# Nanobody substitutions against a CopC domain-containing protein from Paludibacterium

Target sequence: MPRVPLRQLFGAILLLIAHQTVWAHAHPATMVPAANAAVAAPHEVQMRFTEQLEPALSSIEVSDAQGKKVAGSPSAVDSAAPDTMRRPLPTLATGRYTVKWVAVAKDGHRTHGSYTFNVQ

Starting nanobody, numbered sequentially along the chain: QVQLVESGGGLVQAGDSLRLSCAASGRITSSLVMAWFRQAPGKEREFVAAIKLRNGKTYYADSVRGRFTISKDNAKNTVNLRMNSLKSEDTAIYYCAAFYRLDDDDDDSLGDRLYWGQGTQVTVSS

Predicted starting complex, target first:
């Protein structure tokens, strides 16, 4: 069968080329601290996703209750567990923190979201 | 509102070099990361290379590291992928993409956006 390389297929996509592939959207499976948890000051945010992540394109940021980004090293995908991303944290003051995340699966599909936790 | 147009694809022999370009227009900010993905017939789309516009940091898939070079031309809002030592397994449609990383983003809504070009065919014959 000849290929079907029409331009209109680029946007809709290569869905047919990726036949057998369910759209690979990474969603959070676990979060430490968990969403809405009240915890002692954690040393990192850890998130495990439903798909393996592309390290160059995936990230976590953490902001305090005033919306100011928490300082520290950037997030990284764990090379030994590529579905897991970690964001090291400095010593956090008591308060509410917002985690924002972007996850890009190996095929380029992108998801994002946010949740909060509280430091006691 | 970022528009991406790829160019430079074509038919080449194994061992040849080829340069792809991606022209970006519209609302271009330094927070963008521009990337190349590719999809070979019968395979899933895969990451090739990326460059962060703010500081020029580059990222490569292991399969292309040392053979491909991504670079940007600030004056023209273009990103180039120079592909050396091409192999038959490099045959694919190459897609330009643009998106935001969170670590530089002061505007939360910009982190949602992902833009794709139409793709350009690269065919490497032996």
């Amino acid at each position: 069968m000849p290929r079907v390389p029409l331009r209109q297929l680029f946007g809709a996509i290569l869905l047919l080329i990726a036949h057998q592939t369910v759209w690979a959207h990474a969603h959070p499976a676990t979060m430490v601290p968990a969403a809405n948890a009240a915890v002692a000051a954690p040393h990192e945010v850890q998130m495990r996703f439903t798909e393996q992540l592309e390290p160059a394109l995936s990230s976590i940021e953490v902001s305090d209750a005033q919306g100011k980004k928490v300082a520290g090293s950037p997030s990284a995908v764990d090379s030994a567990a590529p579905d897991t991303m970690r964001r090291p944290l400095p010593t956090l003051a008591t308060g509410r923190y917002t985690v924002k995340w972007v996850a890009v699966a190996k095929d380029g599909h992108r998801t994002h979201g946010s949740y909060t936790f509280n430091v006691q | 509102q970022v528009q991406l147009v790829e160019s430079g694809g074509g038919l080449v022999q194994a061992g040849d070099s080829l340069r792809l370009s991606c022209a970006a227009s519209g609302r271009i900010t330094s927070s963008l990361v521009m990337a190349w993905f590719r999809q070979a017939p019968g395979k899933e789309r895969e990451f090739v290379a990326a460059i962060k516009l703010r500081n020029g940091k580059t990222y490569y898939a292991d399969s292309v590291r040392g053979r491909f070079t991504i670079s940007k031309d600030n004056a023209k809002n273009t990103v180039n992928l120079r592909m050396n030592s091409l192999k038959s397994e490099d045959t694919a449609i190459y897609y330009c993409a643009a998106f935001y990383r969170l670590d530089d983003d002061d505007d939360d809504s910009l982190g949602d956006r992902l833009y794709w070009g139409q793709g350009t065919q690269v065919t490497v014959s032996s």

All structures and binding effects described here are computed, and none is measured.

## CDR3 beside the target's strands

The first design makes L102V in the binder's CDR3. L102 rests against target E61, K100, W101 and V102, and its backbone hydrogen-bonds to target K69. The substitution is predicted to be harmless but brings no gain, so the starting nanobody remains the parent sequence. Valine keeps most of this patch and bonds through its backbone to target S59, while binder D103 takes over the K69 bond, which may offset the shorter side chain.

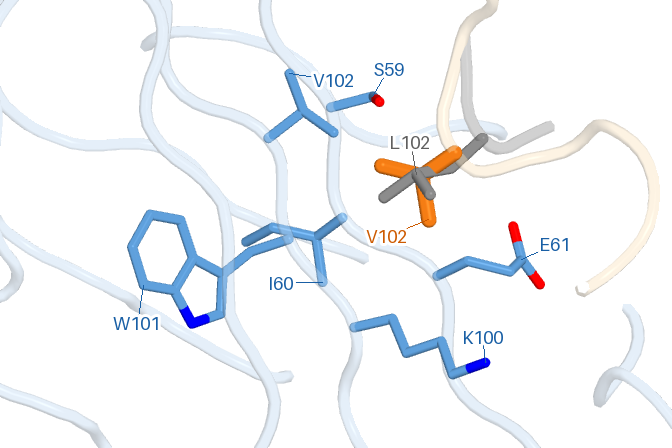
L102V near target E61, K100 and V102, with the old side chain gray, the new one orange and target residues blue. The close-ups each come from a single predicted structure, whose polar contacts are dashed; a bond that most other predictions lack is treated as absent in the text.

L102F alters the same position, alongside D106V at an aspartate that grazes target K69. The pair is predicted to be harmless and is not kept. Phenylalanine retains the K69 bond and contacts target K100, W101 and V102, while valine makes no lasting contact. The patch seems to accept nonpolar side chains of several sizes.

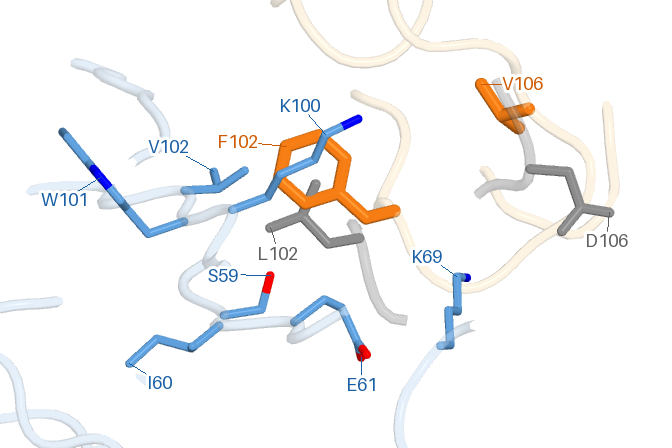
L102F and D106V near target K69, K100, W101 and V102.

## Around target A56, L57 and R110

V33P in CDR1 and A50F in CDR2 replace small residues that lightly touch target L57. Together they are predicted to be harmful, and the parent sequence stays. The binder cannot be placed reliably, so there are no contacts to read. Proline may distort the backbone, or phenylalanine may crowd L57.

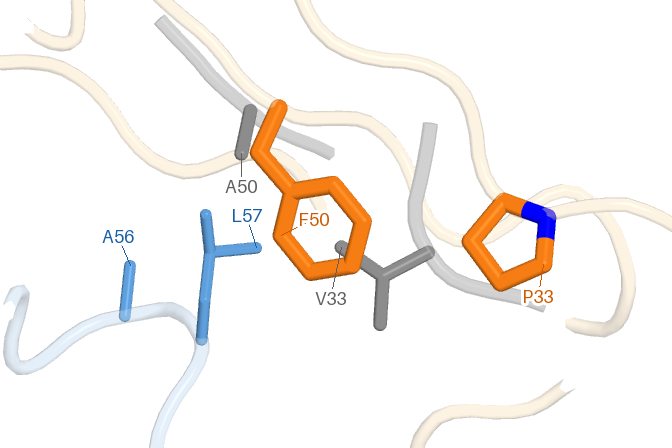
V33P and A50F near target A56 and L57.

The next design combines Y59K, D112R and R113I. Binder Y59, in CDR2, lies against target A56. In CDR3, D112 hydrogen-bonds to target R110 and H112, and R113 brushes R110. The combination is predicted to be very harmful and is dropped. Its binding position is uncertain, but an arginine beside target R110 and the loss of the tyrosine ring are both plausible causes.

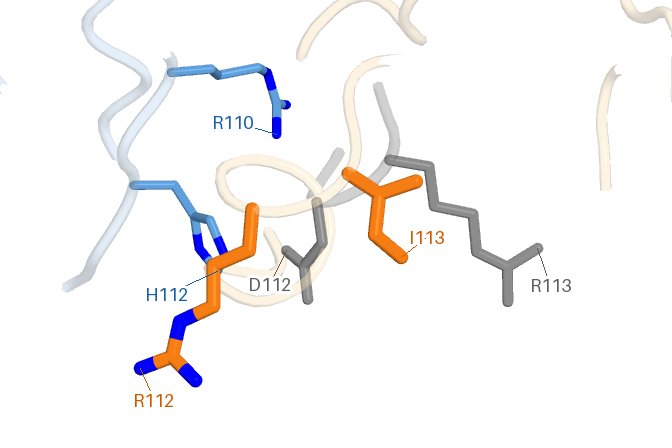
D112R and R113I, laid onto the parent's pose, near target R110 and H112.

Y59L with D112Q revisits two of those sites, the A56 contact and the hydrogen bonds to target R110 and H112. This pair is predicted to be harmful and is set aside. Again no dependable complex emerges. Neither new residue is charged, so added positive charge cannot explain both losses.

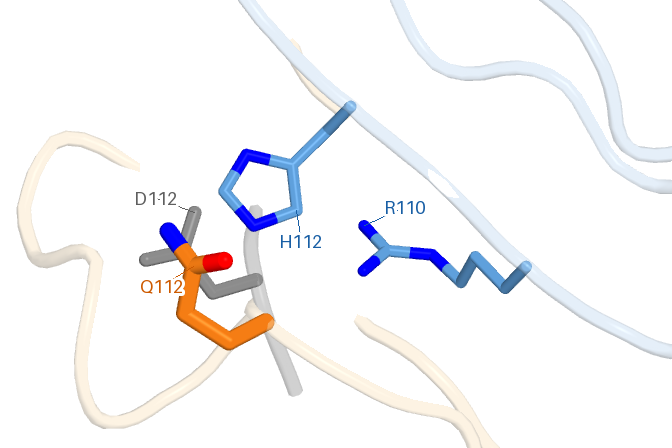
D112Q, laid onto the parent's pose, near target R110 and H112.

## CDR3 along target K100 and R110

G111R adds a side chain where the binder's backbone hydrogen-bonds to target R110. It is predicted to be harmless, leaving the parent sequence unchanged. The bond survives, presumably because it needs no particular side chain, and the arginine sits near the like-charged target K100 without evident cost.

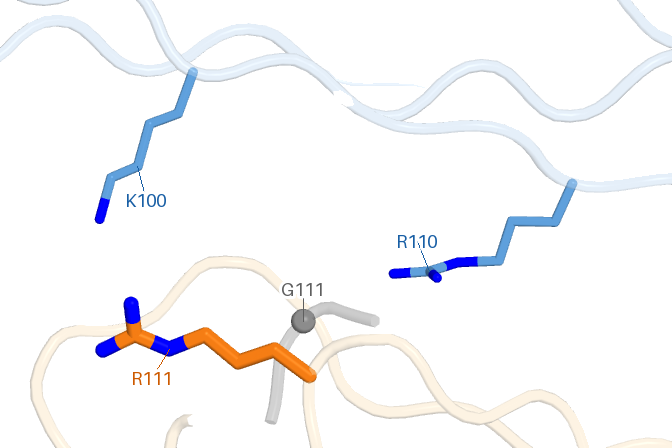
G111R near target K100 and R110.

Y59M, L102E and D103R alter the A56 contact, the leucine on the target's strands and an aspartate that skims target E61. The set is predicted to be harmful and is discarded. No reliable pose is found. Glutamate may suit a nonpolar contact beside target E61 poorly, although the loss of Y59 could also be responsible.

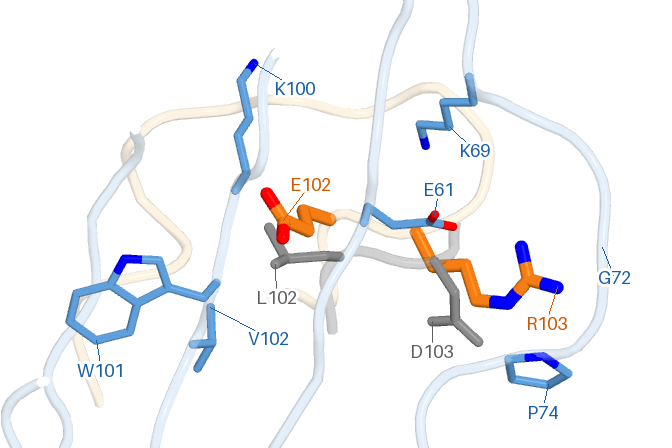
L102E and D103R, laid onto the parent's pose, near target E61, K69, K100 and V102.

D112T replaces the aspartate bonded to target R110 and H112, and L114M replaces a leucine lying against R110. The pair is predicted to be helpful and becomes the parent sequence. Threonine touches R110 and H112 only lightly, while methionine reaches target V104 as well as R110. Binder F99 now contacts R110, and Y100 bonds to it through the backbone. A closer fit around R110 may explain the gain, though neither substitution is tested alone.

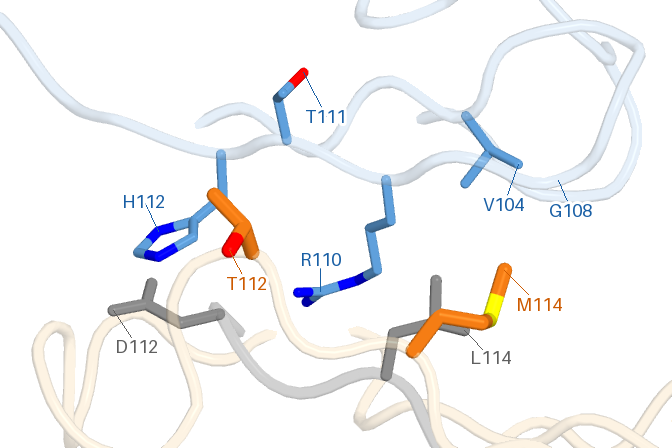
D112T and L114M near target V104, R110 and H112, with the old binder laid onto the new pose.

## The middle of CDR3

D103W and D104A remove two aspartates that have no stable target contact in this parent sequence. They are predicted to be harmless and are not adopted. Tryptophan meets target E61 and alanine remains free, so the added contact appears to be worth little.

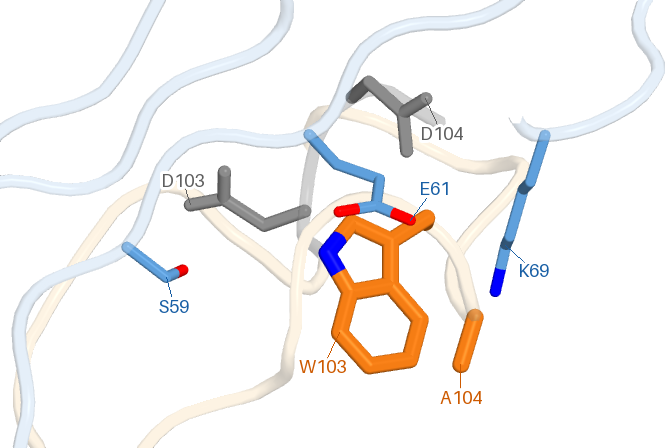
D103W and D104A near target S59, E61 and K69, with the old binder laid onto the new pose.

D104W puts tryptophan at the second of those unengaged positions. This too is predicted to be harmless, and the parent sequence stands. The ring lies across target E61, S63, K69 and K100. Covering such polar residues may cost about as much in lost hydration as it gains in contact.

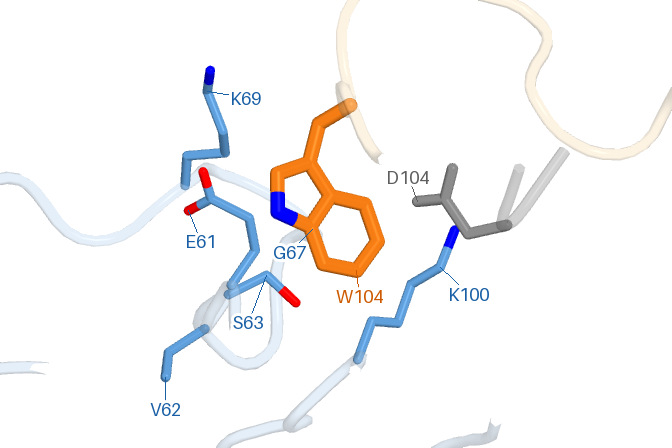
D104W near target E61, S63, K69 and K100, with the old binder laid onto the new pose.

L110E places a charge at a binder leucine with no persistent target contact. The substitution is predicted to be harmless and is not retained. Glutamate finds no partner either, which probably explains the unchanged outcome.

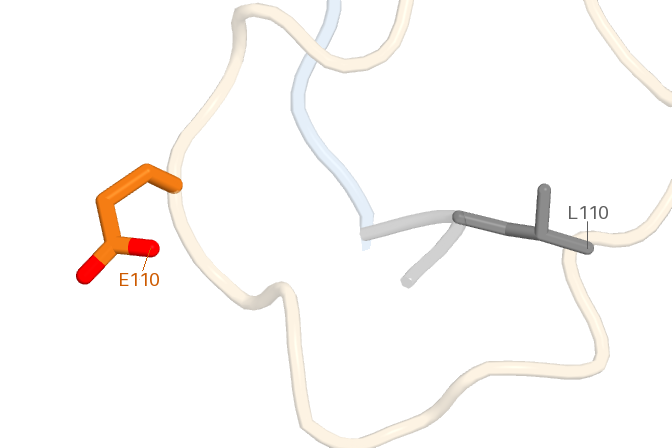
L110E, with the old binder laid onto the new pose and no target residue close enough to draw.

D107L and L110Y change two binder residues that both lack a regular target contact. The design is predicted to be harmless but does not replace the parent sequence. Leucine just reaches target R110 and tyrosine stays unengaged, apparently too little to matter.

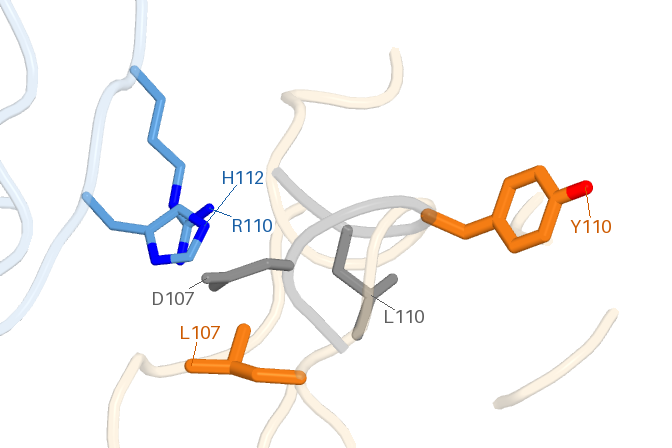
D107L and L110Y near target R110 and H112, with the old binder laid onto the new pose.

L110I swaps the same free leucine for its isomer. It is predicted to be harmless and is left behind. Isoleucine also stays off the target, suggesting that this position matters little in the current pose.

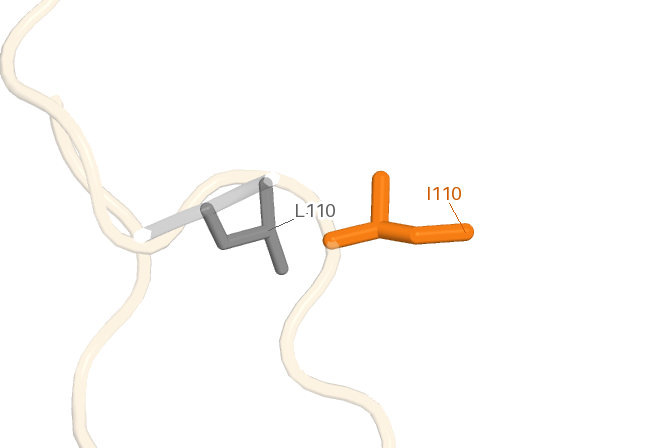
L110I, with the old binder laid onto the new pose and no target residue close enough to draw.

## The ends of CDR3 and neighboring loops

F99I, D105S and D108S come together. Binder F99 contacts target L57 and R110, while neither aspartate holds a steady contact, although D108 formed a salt bridge with target K100 in the starting design. The trio is predicted to be helpful and is carried forward.

The pose shifts. I99 keeps L57, S108 meets K100 and S105 stays free. Binder V33 and K52 settle against target L57 and A56, while framework F47 trades its L57 contact for a backbone hydrogen bond with target K106. The Y100 bond to R110 is lost. A smaller residue at 99 may let the binder reseat, but the serines could also contribute.

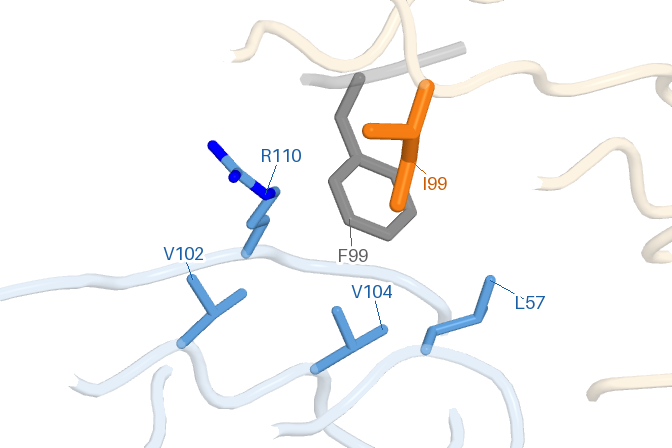
F99I near target L57, V102, V104 and R110.

V33I enlarges a residue touching target L57, and L110N replaces a leucine that now lies against target K100, H112 and G113. The pair is predicted to be harmful and is rejected. Isoleucine keeps L57, but asparagine loses the leucine's contacts. The pose moves, breaking the binder's K52 contact with target A56 and its T112 bond to target R110. Position 110 may matter once it is engaged, though V33I could share the blame.

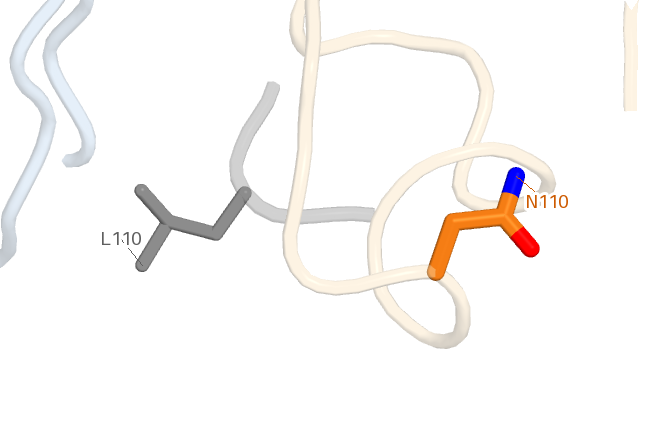
L110N, with the old binder laid onto the new pose and no target residue close enough to draw.

R113E reverses the charge of a binder residue at the edge of target R110. On its own it is predicted to be very helpful, and it enters the parent sequence. Glutamate still only brushes R110, but the pose adjusts. Binder V33 gains target A56, A35 gains L57 and I99 gains R110, while K52 leaves A56. Relief of repulsion between the two arginines is a likely reason, even without a stable salt bridge.

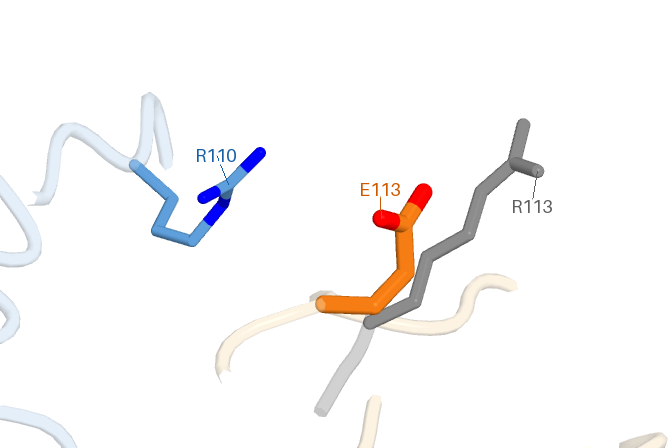
R113E near target R110.

V33Q and Y59E change the binder valine against target A56 and L57 and the tyrosine against A56. They are predicted to be very harmful, so the parent sequence is retained. Glutamine hydrogen-bonds to the A56 backbone and still touches L57, and glutamate still touches A56. However, binder R101 loses its bonds to the backbone of target P55 and S75. Polar groups probably suit this nonpolar patch poorly.

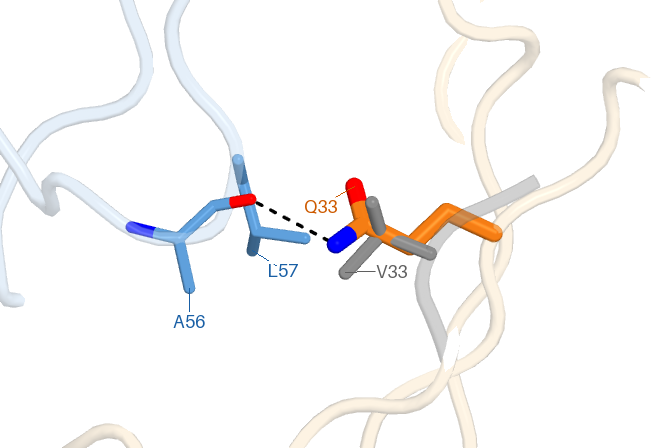
V33Q near target A56 and L57.

D106E and S108N alter binder residues that lightly touch target K69 and, for S108, K100. The design is predicted to be harmless and is not taken up. Glutamate has no lasting contact, whereas asparagine bonds to the backbone of target G67 and rests against K69. Binder E113 also forms a salt bridge with target R110. These added contacts do not explain the lack of gain.

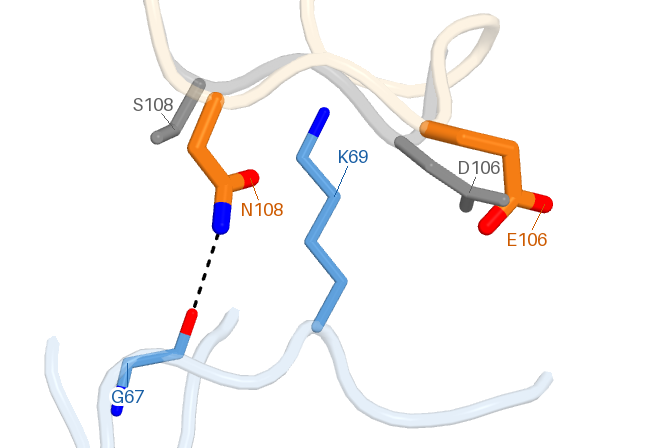
D106E and S108N near target G67 and K69.

## What the target favors

The best design carries F99I, D105S, D108S, D112T, R113E and L114M. It is predicted to bind far better than the starting nanobody, with a confidently modelled interface.

Final sequence: QVQLVESGGGLVQAGDSLRLSCAASGRITSSLVMAWFRQAPGKEREFVAAIKLRNGKTYYADSVRGRFTISKDNAKNTVNLRMNSLKSEDTAIYYCAAIYRLDDSDDSSLGTEMYWGQGTQVTVSS

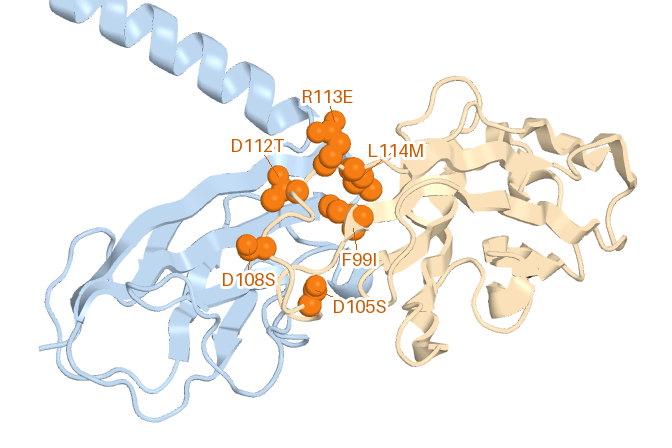
The final complex, with the target pale blue, the binder pale orange and side chains that differ from the start as orange spheres.

The predictions favor nonpolar cover for target A56 and L57, supplied by binder V33, A35, F37, Y59 and I99. Every design that replaces V33 or Y59 fares worse, although always alongside other substitutions. Binder R101 hydrogen-bonds to the backbone of target P55, A56, S58 and S75, and a nonpolar residue at 102 suits the strands around target K100 and V102. Framework R45, F47 and W116 hold the target's K106–G108 turn.

Around target R110, the favored arrangement is a small hydrogen-bonding threonine at binder 112, methionine at 114 reaching target V104, and glutamate at 113, the only gain traced to a single substitution. The predictions argue against positive charge at 113 and, less directly, against polar replacements over A56 and L57. Adding bulk in the middle of CDR3 brings no predicted benefit, even when it creates new contacts.